The binder covers a patch of the target built from several helices near the start of the chain, an exposed pair of strands, and a few loops. It is a mixed surface, with two tryptophans and some smaller greasy side chains lying among many acids and arginines. The target is release factor glutamine methyltransferase from Actinomycetota, an enzyme that methylates a glutamine in the proteins that end translation. Everything said here about structure and binding comes from computation; none of it has been measured.

Target sequence: MSRERARVRLKSDTGSDAGSDTPRALLPELETTIPRCDAEWILGHVLGVGRSELYGRLGGSLTDAQLARVHELAARREAGEPLQYVLGQWGFRRLELLVDRRALIPRPETEILVERCLELVEGLNAPRVLDVGTGSGAIALAIAAEHPGARVTGIDVSEDALALARENIGHTGVAIELSRHDVAEGLPGSDWDLIVSNPPYVEAHELVALAADVVEWEPDIALVARGQTEALVRGAATGLRPGGALVVETSERGATPLQRLLAELGFEALRVTRDLTGRERVVDGRRPR

The binder is an 87-residue minibinder made of helices joined by short loops.

Starting design: MKEELYLKLSGLLKSVDGYIPKSEIESSKKLKKELKKYLEKNPEHKKFFKMAEKYLDKLEKGSSIEAARYLIENSEEFVEELEKVKE

Structure prediction before any mutation:
Amino acid sequence: MSRERARVRLKSDTGSDAGSDTPRALLPELETTIPRCDAEWILGHVLGVGRSELYGRLGGSLTDAQLARVHELAARREAGEPLQYVLGQWGFRRLELLVDRRALIPRPETEILVERCLELVEGLNAPRVLDVGTGSGAIALAIAAEHPGARVTGIDVSEDALALARENIGHTGVAIELSRHDVAEGLPGSDWDLIVSNPPYVEAHELVALAADVVEWEPDIALVARGQTEALVRGAATGLRPGGALVVETSERGATPLQRLLAELGFEALRVTRDLTGRERVVDGRRPR
Amino acid sequence: MKEELYLKLSGLLKSVDGYIPKSEIESSKKLKKELKKYLEKNPEHKKFFKMAEKYLDKLEKGSSIEAARYLIENSEEFVEELEKVKE
Repeated sequence: MSRERARVRLKSDTGSDAGSDTPRALLPELETTIPRCDAEWILGHVLGVGRSELYGRLGGSLTDAQLARVHELAARREAGEPLQYVLGQWGFRRLELLVDRRALIPRPETEILVERCLELVEGLNAPRVLDVGTGSGAIALAIAAEHPGARVTGIDVSEDALALARENIGHTGVAIELSRHDVAEGLPGSDWDLIVSNPPYVEAHELVALAADVVEWEPDIALVARGQTEALVRGAATGLRPGGALVVETSERGATPLQRLLAELGFEALRVTRDLTGRERVVDGRRPR
Repeated sequence: MKEELYLKLSGLLKSVDGYIPKSEIESSKKLKKELKKYLEKNPEHKKFFKMAEKYLDKLEKGSSIEAARYLIENSEEFVEELEKVKE
């Protein structure tokens, strides 16, 4: 026992501490200050491997540069920065997207929104799709990637968000159109086959219940509701082609009021889709033919 | 080999939350090869490895929601089969 420890120490004296520069040694250390799953993601990111391969390399030494990078990223996470921003990229549908403070971090439940959109346009040859509040471009890019014939336009009021979405066009190699537009001024264009949005739906009084890394780091304009949903539905009532679909992500609490608003404006074939936790998440409806 | 493979699969099953980095897709391809090899030597665990292979196929396509849906729909069977492999 003691001789094996001595051999390990002697080996590490030649360039690194073998006990402190492996994932096996680093994970317990990092876990004292950040969640273990975040430490695993950081290590995998620095090593260029997925979590499954990381577990096959628990005894493999990091270089000094890799070790410094791990500690740098872990310190940002410890200071409260969201893991996704610390990594600088995150998965959404079949894409890996750049993420930072300029837009909402894509959420897992929003993948269900995209799934529903793809169902609604499945039989269409070159559907025209408008993504309102496109943010990082996550929804628009995913639809364009999974329905290559689709003609997708993303709009947002935030120039910072659009700059990130443009970077994601380059990063993913997926082509979409982007323009600046405020949904309060109505929707651009007409005769859309599908209009999709994940509008801000957090009420100001609900901010206290959100995790600190969401509230302190993600942009308020992407989180807090200021009538965007109502403006969206009214714009869609005239912007869609007859028979076109509006698809909207909402909170569980918001699904029933949204269905009522759609019905009041003449939308038909209303449907609610639940997320994987069973909570109502997506409402869609058709403009009458 | 068995213990290492078990740890890799356990790590994947714990992390399904809508995140699939490009490195995970490459790792899943390697893991499928290891599973195929292990199954040839351990046919008594065929059911578990077929389920794990389906899960890895969904990850390979790059859709975390499809992978998560598969796990949720098959969670009881996954737990039962995983415990048999661990034993």

In the starting model, the binder's first helix runs along S52 and G56 of the target. Its first loop and second helix meet W41, W90, E96 and the stretch from V49 to E53. Its last helix reaches E111, I112, E115 and L276. Each variant below is compared with the current lead, which is at first this starting design.

## Variant 1: R69K

Does the R69K variant bind the target more tightly than the current lead does? No, it is predicted to bind far less tightly, and the lead stays as it is. R69, on the binder's last helix, forms a salt bridge with the target's E115 and lies against L276. The variant has no reliable modelled placement, so K69's contacts can't be read. Lysine keeps the positive charge, so charge alone is probably not all that this position supplies.

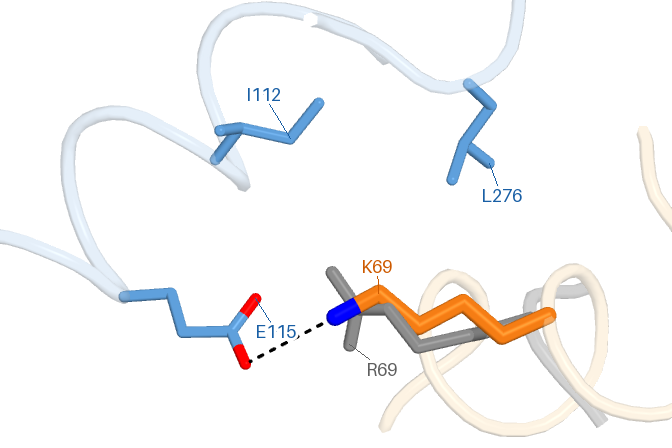
R69K on the binder, with the old side chain in gray, the new one in orange, and the target's I112, E115 and L276 in blue. Throughout, dashed lines are the polar contacts of just the one model drawn; a bond that most other predictions lack is treated as absent in the text.

## Variant 2: S23N/R69K

Does S23N/R69K reduce the binder's affinity for the target? Yes, the predicted affinity falls, and the lead is kept. S23, on the binder's second helix, touches the target's V49 and its side chain hydrogen-bonds to the backbone of G50. R69 has the E115 and L276 contacts described above. Again the model gives no trustworthy pose. Since R69K is predicted to do harm by itself, the pair can't show what asparagine does at position 23.

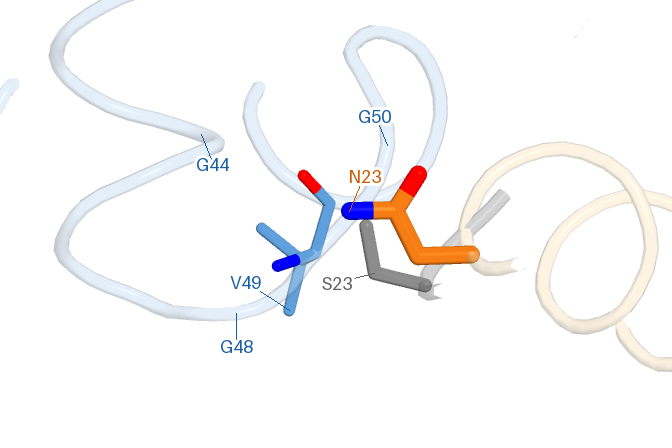
S23N on the binder, beside the target's G44, G48, V49 and G50.

## Variant 3: E24S

How does E24S alter the way the binder recognises the target? Recognition is predicted to worsen, so E24 remains. In the lead, this second-helix glutamate sits against the target's G50, and its side chain hydrogen-bonds to the backbone of R51 and to S52. Where S24 ends up is uncertain, because the variant's pose isn't dependable. A likely reason for the loss is that serine is shorter and uncharged, and so poorly suited to replace those contacts.

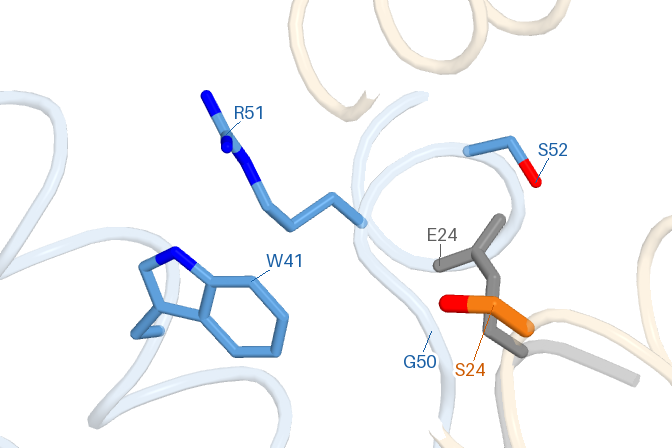
E24S on the binder, beside the target's W41, G50, R51 and S52.

## Variant 4: S23Y/I65L

Does S23Y/I65L hurt the binder's binding? No, it is predicted to help, and both replacements are carried into the new lead. Y23 now hydrogen-bonds to the target's H45 and Q89 and rests on H45, G48 and V49, well beyond the reach of S23. On the last helix, I65 touched E111, I112 and L276; L65 touches I112, E115 and L276. Nearby, I20 gains contact with W41 and E96, while E24 loses its hydrogen bond to S52. Tyrosine's large ring and polar hydroxyl may suit this mixed patch, but the two replacements came together, so the gain can't be assigned to either.

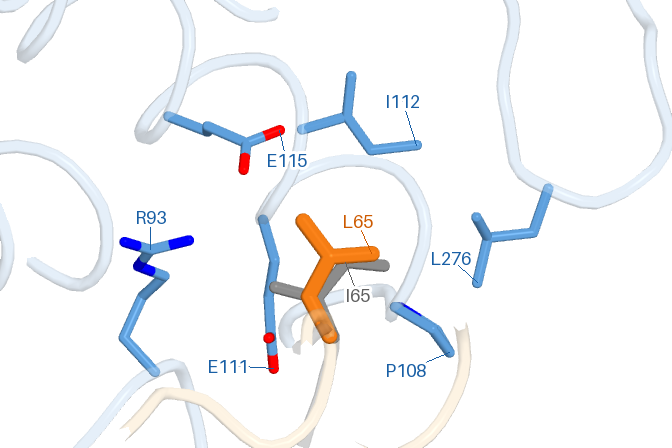
I65L on the binder, beside the target's R93, P108, E111, I112, E115 and L276.

## Variant 5: K22I

Does the K22I variant bind the target more tightly than the current lead does? No, less tightly, by prediction, and K22 stays. In the lead, this second-helix lysine lies against the target's E96 and forms a salt bridge with it. I22 still touches E96 but cannot pair with its charge, which probably accounts for part of the loss. The binder also shifts in the model: I20 leaves W41 and E96, and Y19 gives up a backbone hydrogen bond with G91.

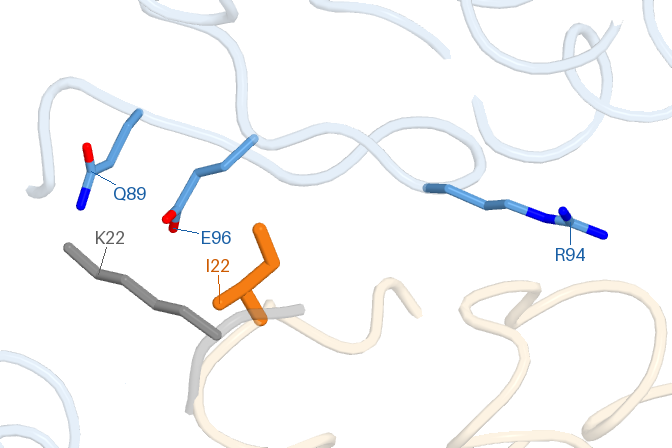
K22I on the binder, beside the target's Q89, R94 and E96.

## Variant 6: L7F

Does L7F reduce the binder's affinity for the target? Yes, the computed affinity drops, and L7 is retained. L7 sits on the binder's first helix against the target's Y55, and F7 sits against the same tyrosine. The contacts therefore don't explain the result. Phenylalanine is bulkier than leucine, and the extra size may be unwelcome here, but the model doesn't show where it would do harm.

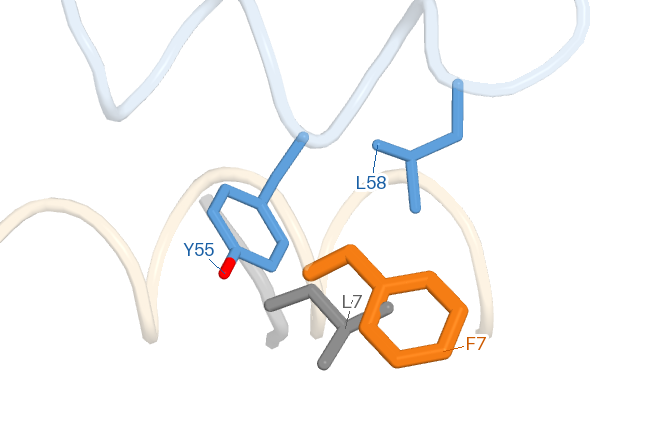
L7F on the binder, beside the target's Y55 and L58.

## Variant 7: G18R

How does G18R alter the way the binder recognises the target? Recognition worsens, according to the prediction, and the glycine stays. G18 is in the binder's first loop, only grazing the target's W41, R51 and W90. R18 finds no lasting contact of its own, and the whole binder moves. Y19 loses its backbone hydrogen bond with G91, P21 leaves L95, and K22 no longer lies on E96. A plausible reading is that this tight spot has no room for a long side chain.

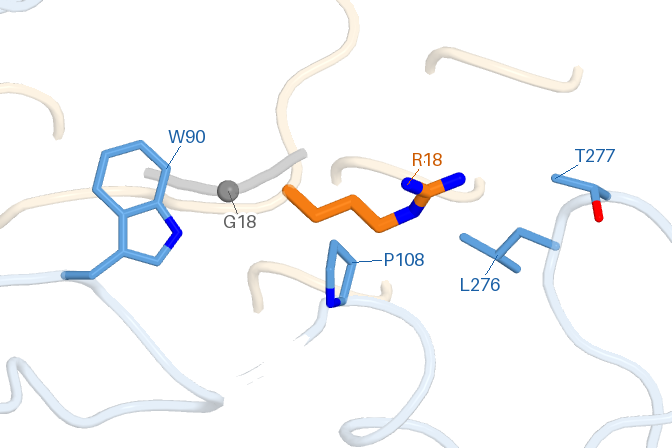
G18R on the binder, beside the target's W90, P108, L276 and T277.

## Variant 8: R69I

Does R69I hurt the binder's binding? Yes, it is predicted to hurt it badly, and R69 is kept. Isoleucine could in principle still meet the target's L276, but it has no charge to offer E115. No dependable pose emerges, so the new contacts remain unknown. Lysine, which keeps the charge, also fell far behind here, so the position seems to want what arginine combines: a positive charge and a long side chain that also covers L276.

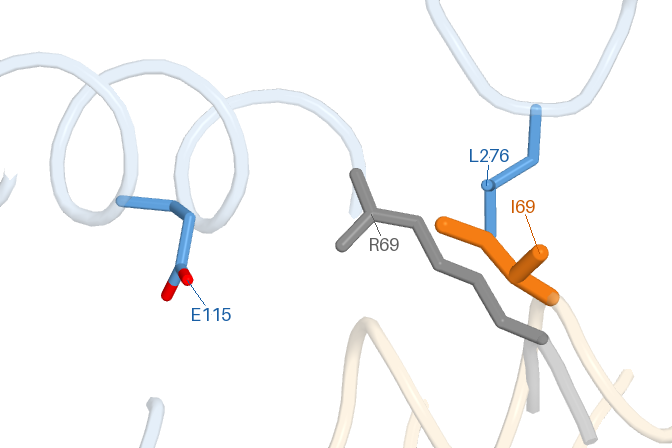
R69I on the binder, beside the target's E115 and L276.

## Variant 9: K61S

Does the K61S variant bind the target more tightly than the current lead does? No, it is expected to bind about as tightly, and the lead is unchanged. K61, on the third helix, just brushes the target's R94, a residue of like charge. With serine there, the backbone at position 61 hydrogen-bonds to R94. Meanwhile E4 loses its contact with G56, and E66 is no longer close to the like-charged E115. These small changes may simply cancel.

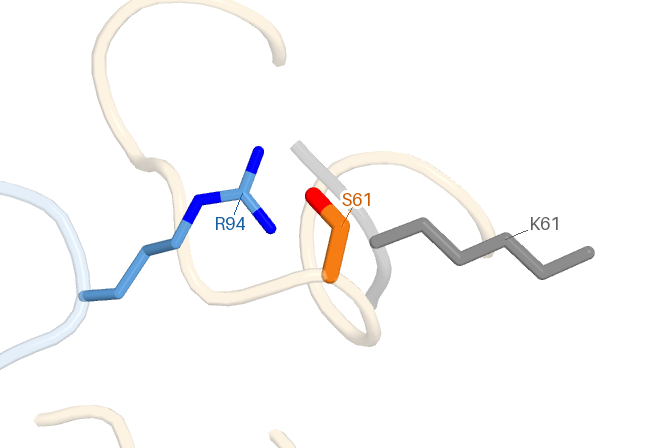
K61S on the binder, beside the target's R94.

## Variant 10: K61D

Does K61D reduce the binder's affinity for the target? No, the prediction leaves it about where it was, and K61 remains in the lead. D61 forms a salt bridge with the target's R94, as opposite charges would suggest, while E4 again loses its touch on G56. Gaining a salt bridge, then, is no guarantee of a better prediction; its benefit here may be small or offset elsewhere.

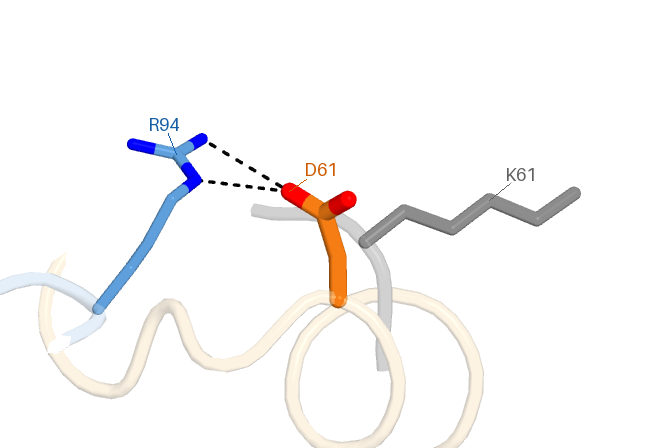
K61D on the binder, beside the target's R94.

## Variant 11: S10Y

How does S10Y alter the way the binder recognises the target? Recognition is predicted to improve, and Y10 joins the lead. S10, on the first helix, has no stable contact with the target. Y10 lies against the target's Y55, adding to the surface that L7 already covers. One aromatic ring resting on another is a reasonable explanation for the gain. E66 also moves out of the neighbourhood of E115, easing a like-charge approach.

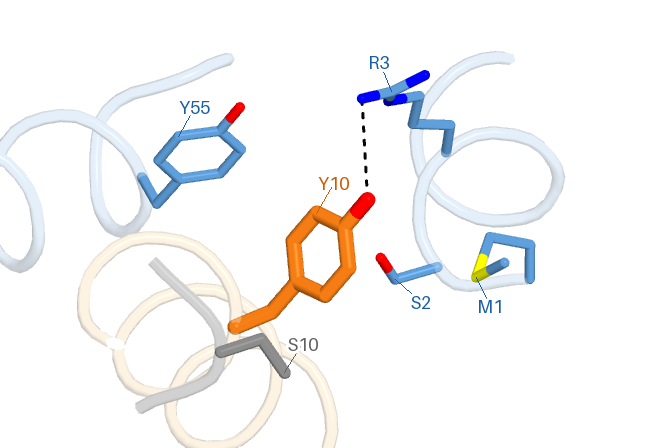
S10Y on the binder, beside the target's M1, S2, R3 and Y55.

## Variant 12: E4K/V16P

Does E4K/V16P hurt the binder's binding? Yes, by prediction it does, and neither replacement is kept. Position 4, on the first helix, grazes the target's G56 with either side chain. V16, in the first loop, has no firm contact, and P16 only skims R51. The clearer losses lie elsewhere: K22 drops its salt bridge with E96, and K30 no longer rests on E53. The pair doesn't reveal which replacement is responsible.

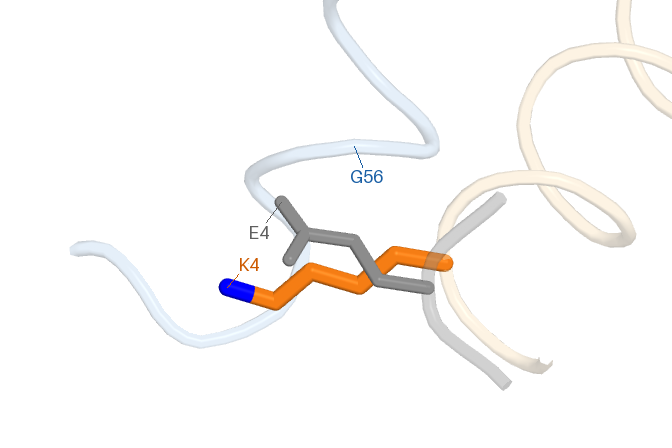
E4K on the binder, beside the target's G56.

## Variant 13: V16P/S75N

Does the V16P/S75N variant bind the target more tightly than the current lead does? No, it is modelled as binding less tightly, and the lead stands. Neither position, one in the first loop and one on the last helix, has a steady contact with the target before or after. Yet the binder shifts: I20 comes away from W41 and W90, and P21 from L95. Proline is rigid and may disturb the loop, but it was never tried alone, so this stays a suspicion.

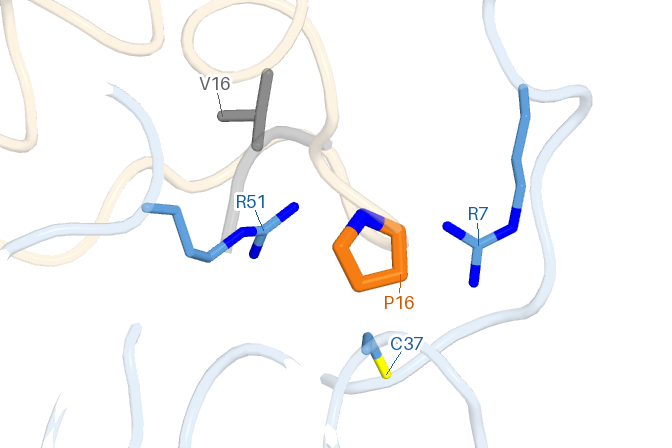
V16P, with the old binder laid onto the new pose, beside the target's R7, C37 and R51.

## Variant 14: S63E

Does S63E reduce the binder's affinity for the target? No, it is predicted to raise it by a large margin, and E63 enters the lead. S63, in the loop before the last helix, makes no stable contact. E63 lies against the target's R94, where its negative charge should be welcome. E66 also comes back near E115, an unfavourable approach that doesn't prevent the gain. Because K61D also brought an acid to R94 without benefit, charge alone doesn't explain the size of this one.

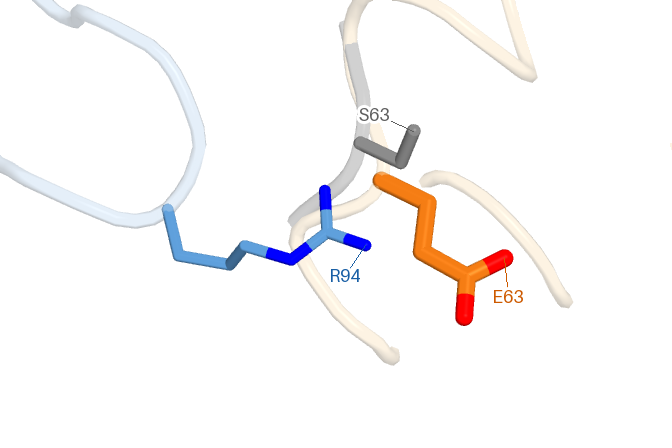
S63E on the binder, beside the target's R94.

## Variant 15: E3A

How does E3A alter the way the binder recognises the target? Recognition worsens greatly in the prediction, so E3 stays. This first-helix glutamate only skirts the target's R24, and A3 touches nothing steadily. Losing a negative charge near an arginine may matter, but so slight a contact hardly accounts for so large a drop. The pose also shifts: D17 loses its hydrogen bond to W41 and its salt bridge with R51, while Y19 settles against W41, W90 and G91.

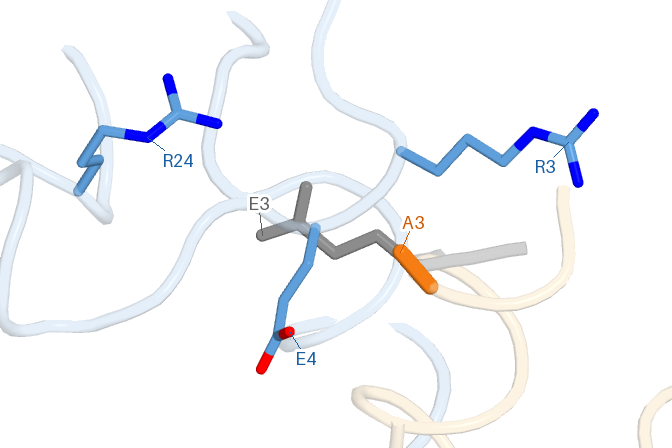
E3A on the binder, beside the target's R3, E4 and R24.

## Variant 16: E66Y

Does E66Y hurt the binder's binding? Yes, it is predicted to weaken it, and E66 is retained. On the last helix, E66 forms a salt bridge with the target's R94 while sitting uncomfortably near E115. Y66 turns that second neighbour into a partner, hydrogen-bonding to E115 and resting on it, but gives up the salt bridge. Losing the charge that pairs with R94 probably costs more than the new contact returns.

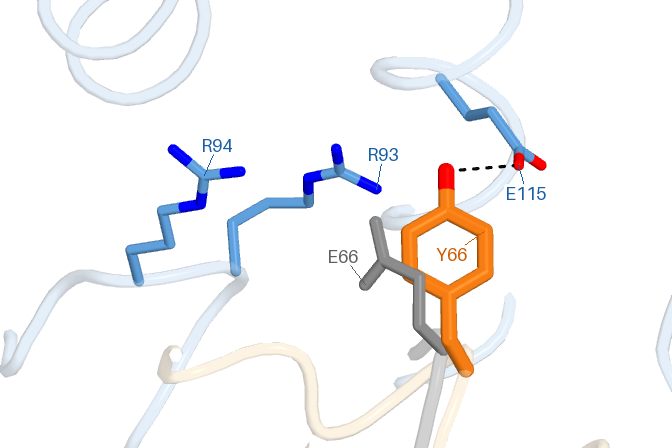
E66Y on the binder, beside the target's R93, R94 and E115.

## Variant 17: I20M

Does the I20M variant bind the target more tightly than the current lead does? No, the prediction is for weaker binding, and I20 stays. I20, in the first loop, rests on the target's W41, W90 and E96. M20 keeps no lasting contact, P21 lifts off L95 and E96, and K22 loses its salt bridge with E96. Methionine is also greasy, but it is more flexible, which may make it harder to hold in place here.

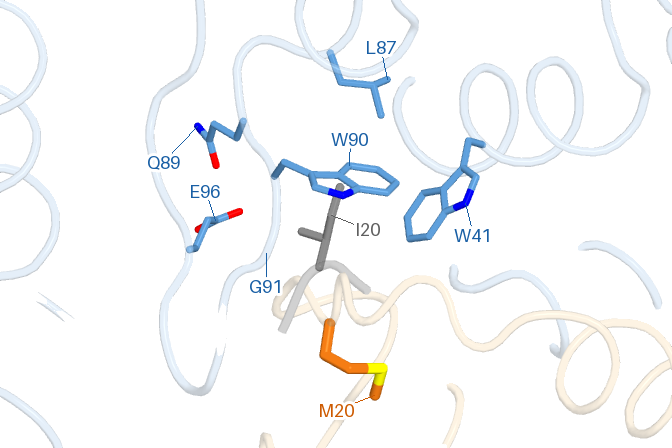
I20M on the binder, beside the target's W41, L87, Q89, W90, G91 and E96.

## What this target wants from a binder

The best design overall is the S63E variant, which carries S10Y, S23Y, S63E and I65L together. It is predicted to bind far better than the starting design.

Final design: MKEELYLKLYGLLKSVDGYIPKYEIESSKKLKKELKKYLEKNPEHKKFFKMAEKYLDKLEKGESLEAARYLIENSEEFVEELEKVKE

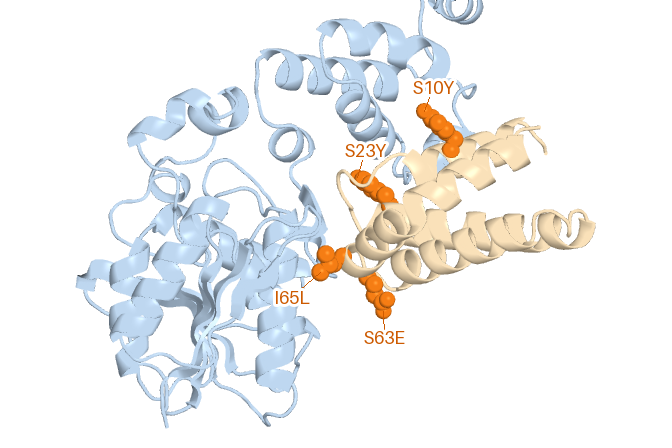
The whole final complex, with the target in pale blue, the binder in pale orange, and the side chains that differ from the start as orange spheres.

On the last helix, the predictions favor arginine at 69, facing the target's E115 and L276; neither lysine nor isoleucine serves. They favor glutamate at 66 to pair with R94, and glutamate at 63 beside the same arginine. An acid at 61 adds nothing clear, so position matters as well as charge.

On the second helix, they favor lysine at 22 for E96 and glutamate at 24 for the stretch from G50 to S52. Tyrosine at 23 makes rich contacts around H45 and Q89, and leucine at 65 sits well against I112 and L276, but these two were tested only as a pair.

In the first loop, isoleucine at 20 suits the two tryptophans and glycine suits position 18. On the first helix, tyrosine at 10 and leucine at 7 cover Y55, while glutamate at 3 appears important for reasons its contacts only partly show.

What to avoid, on these predictions, is trading away a charge that already has a partner, adding bulk at 18, or swapping I20 for a floppier side chain. Proline at 16 is a doubtful choice too, though it appeared only in company with other replacements.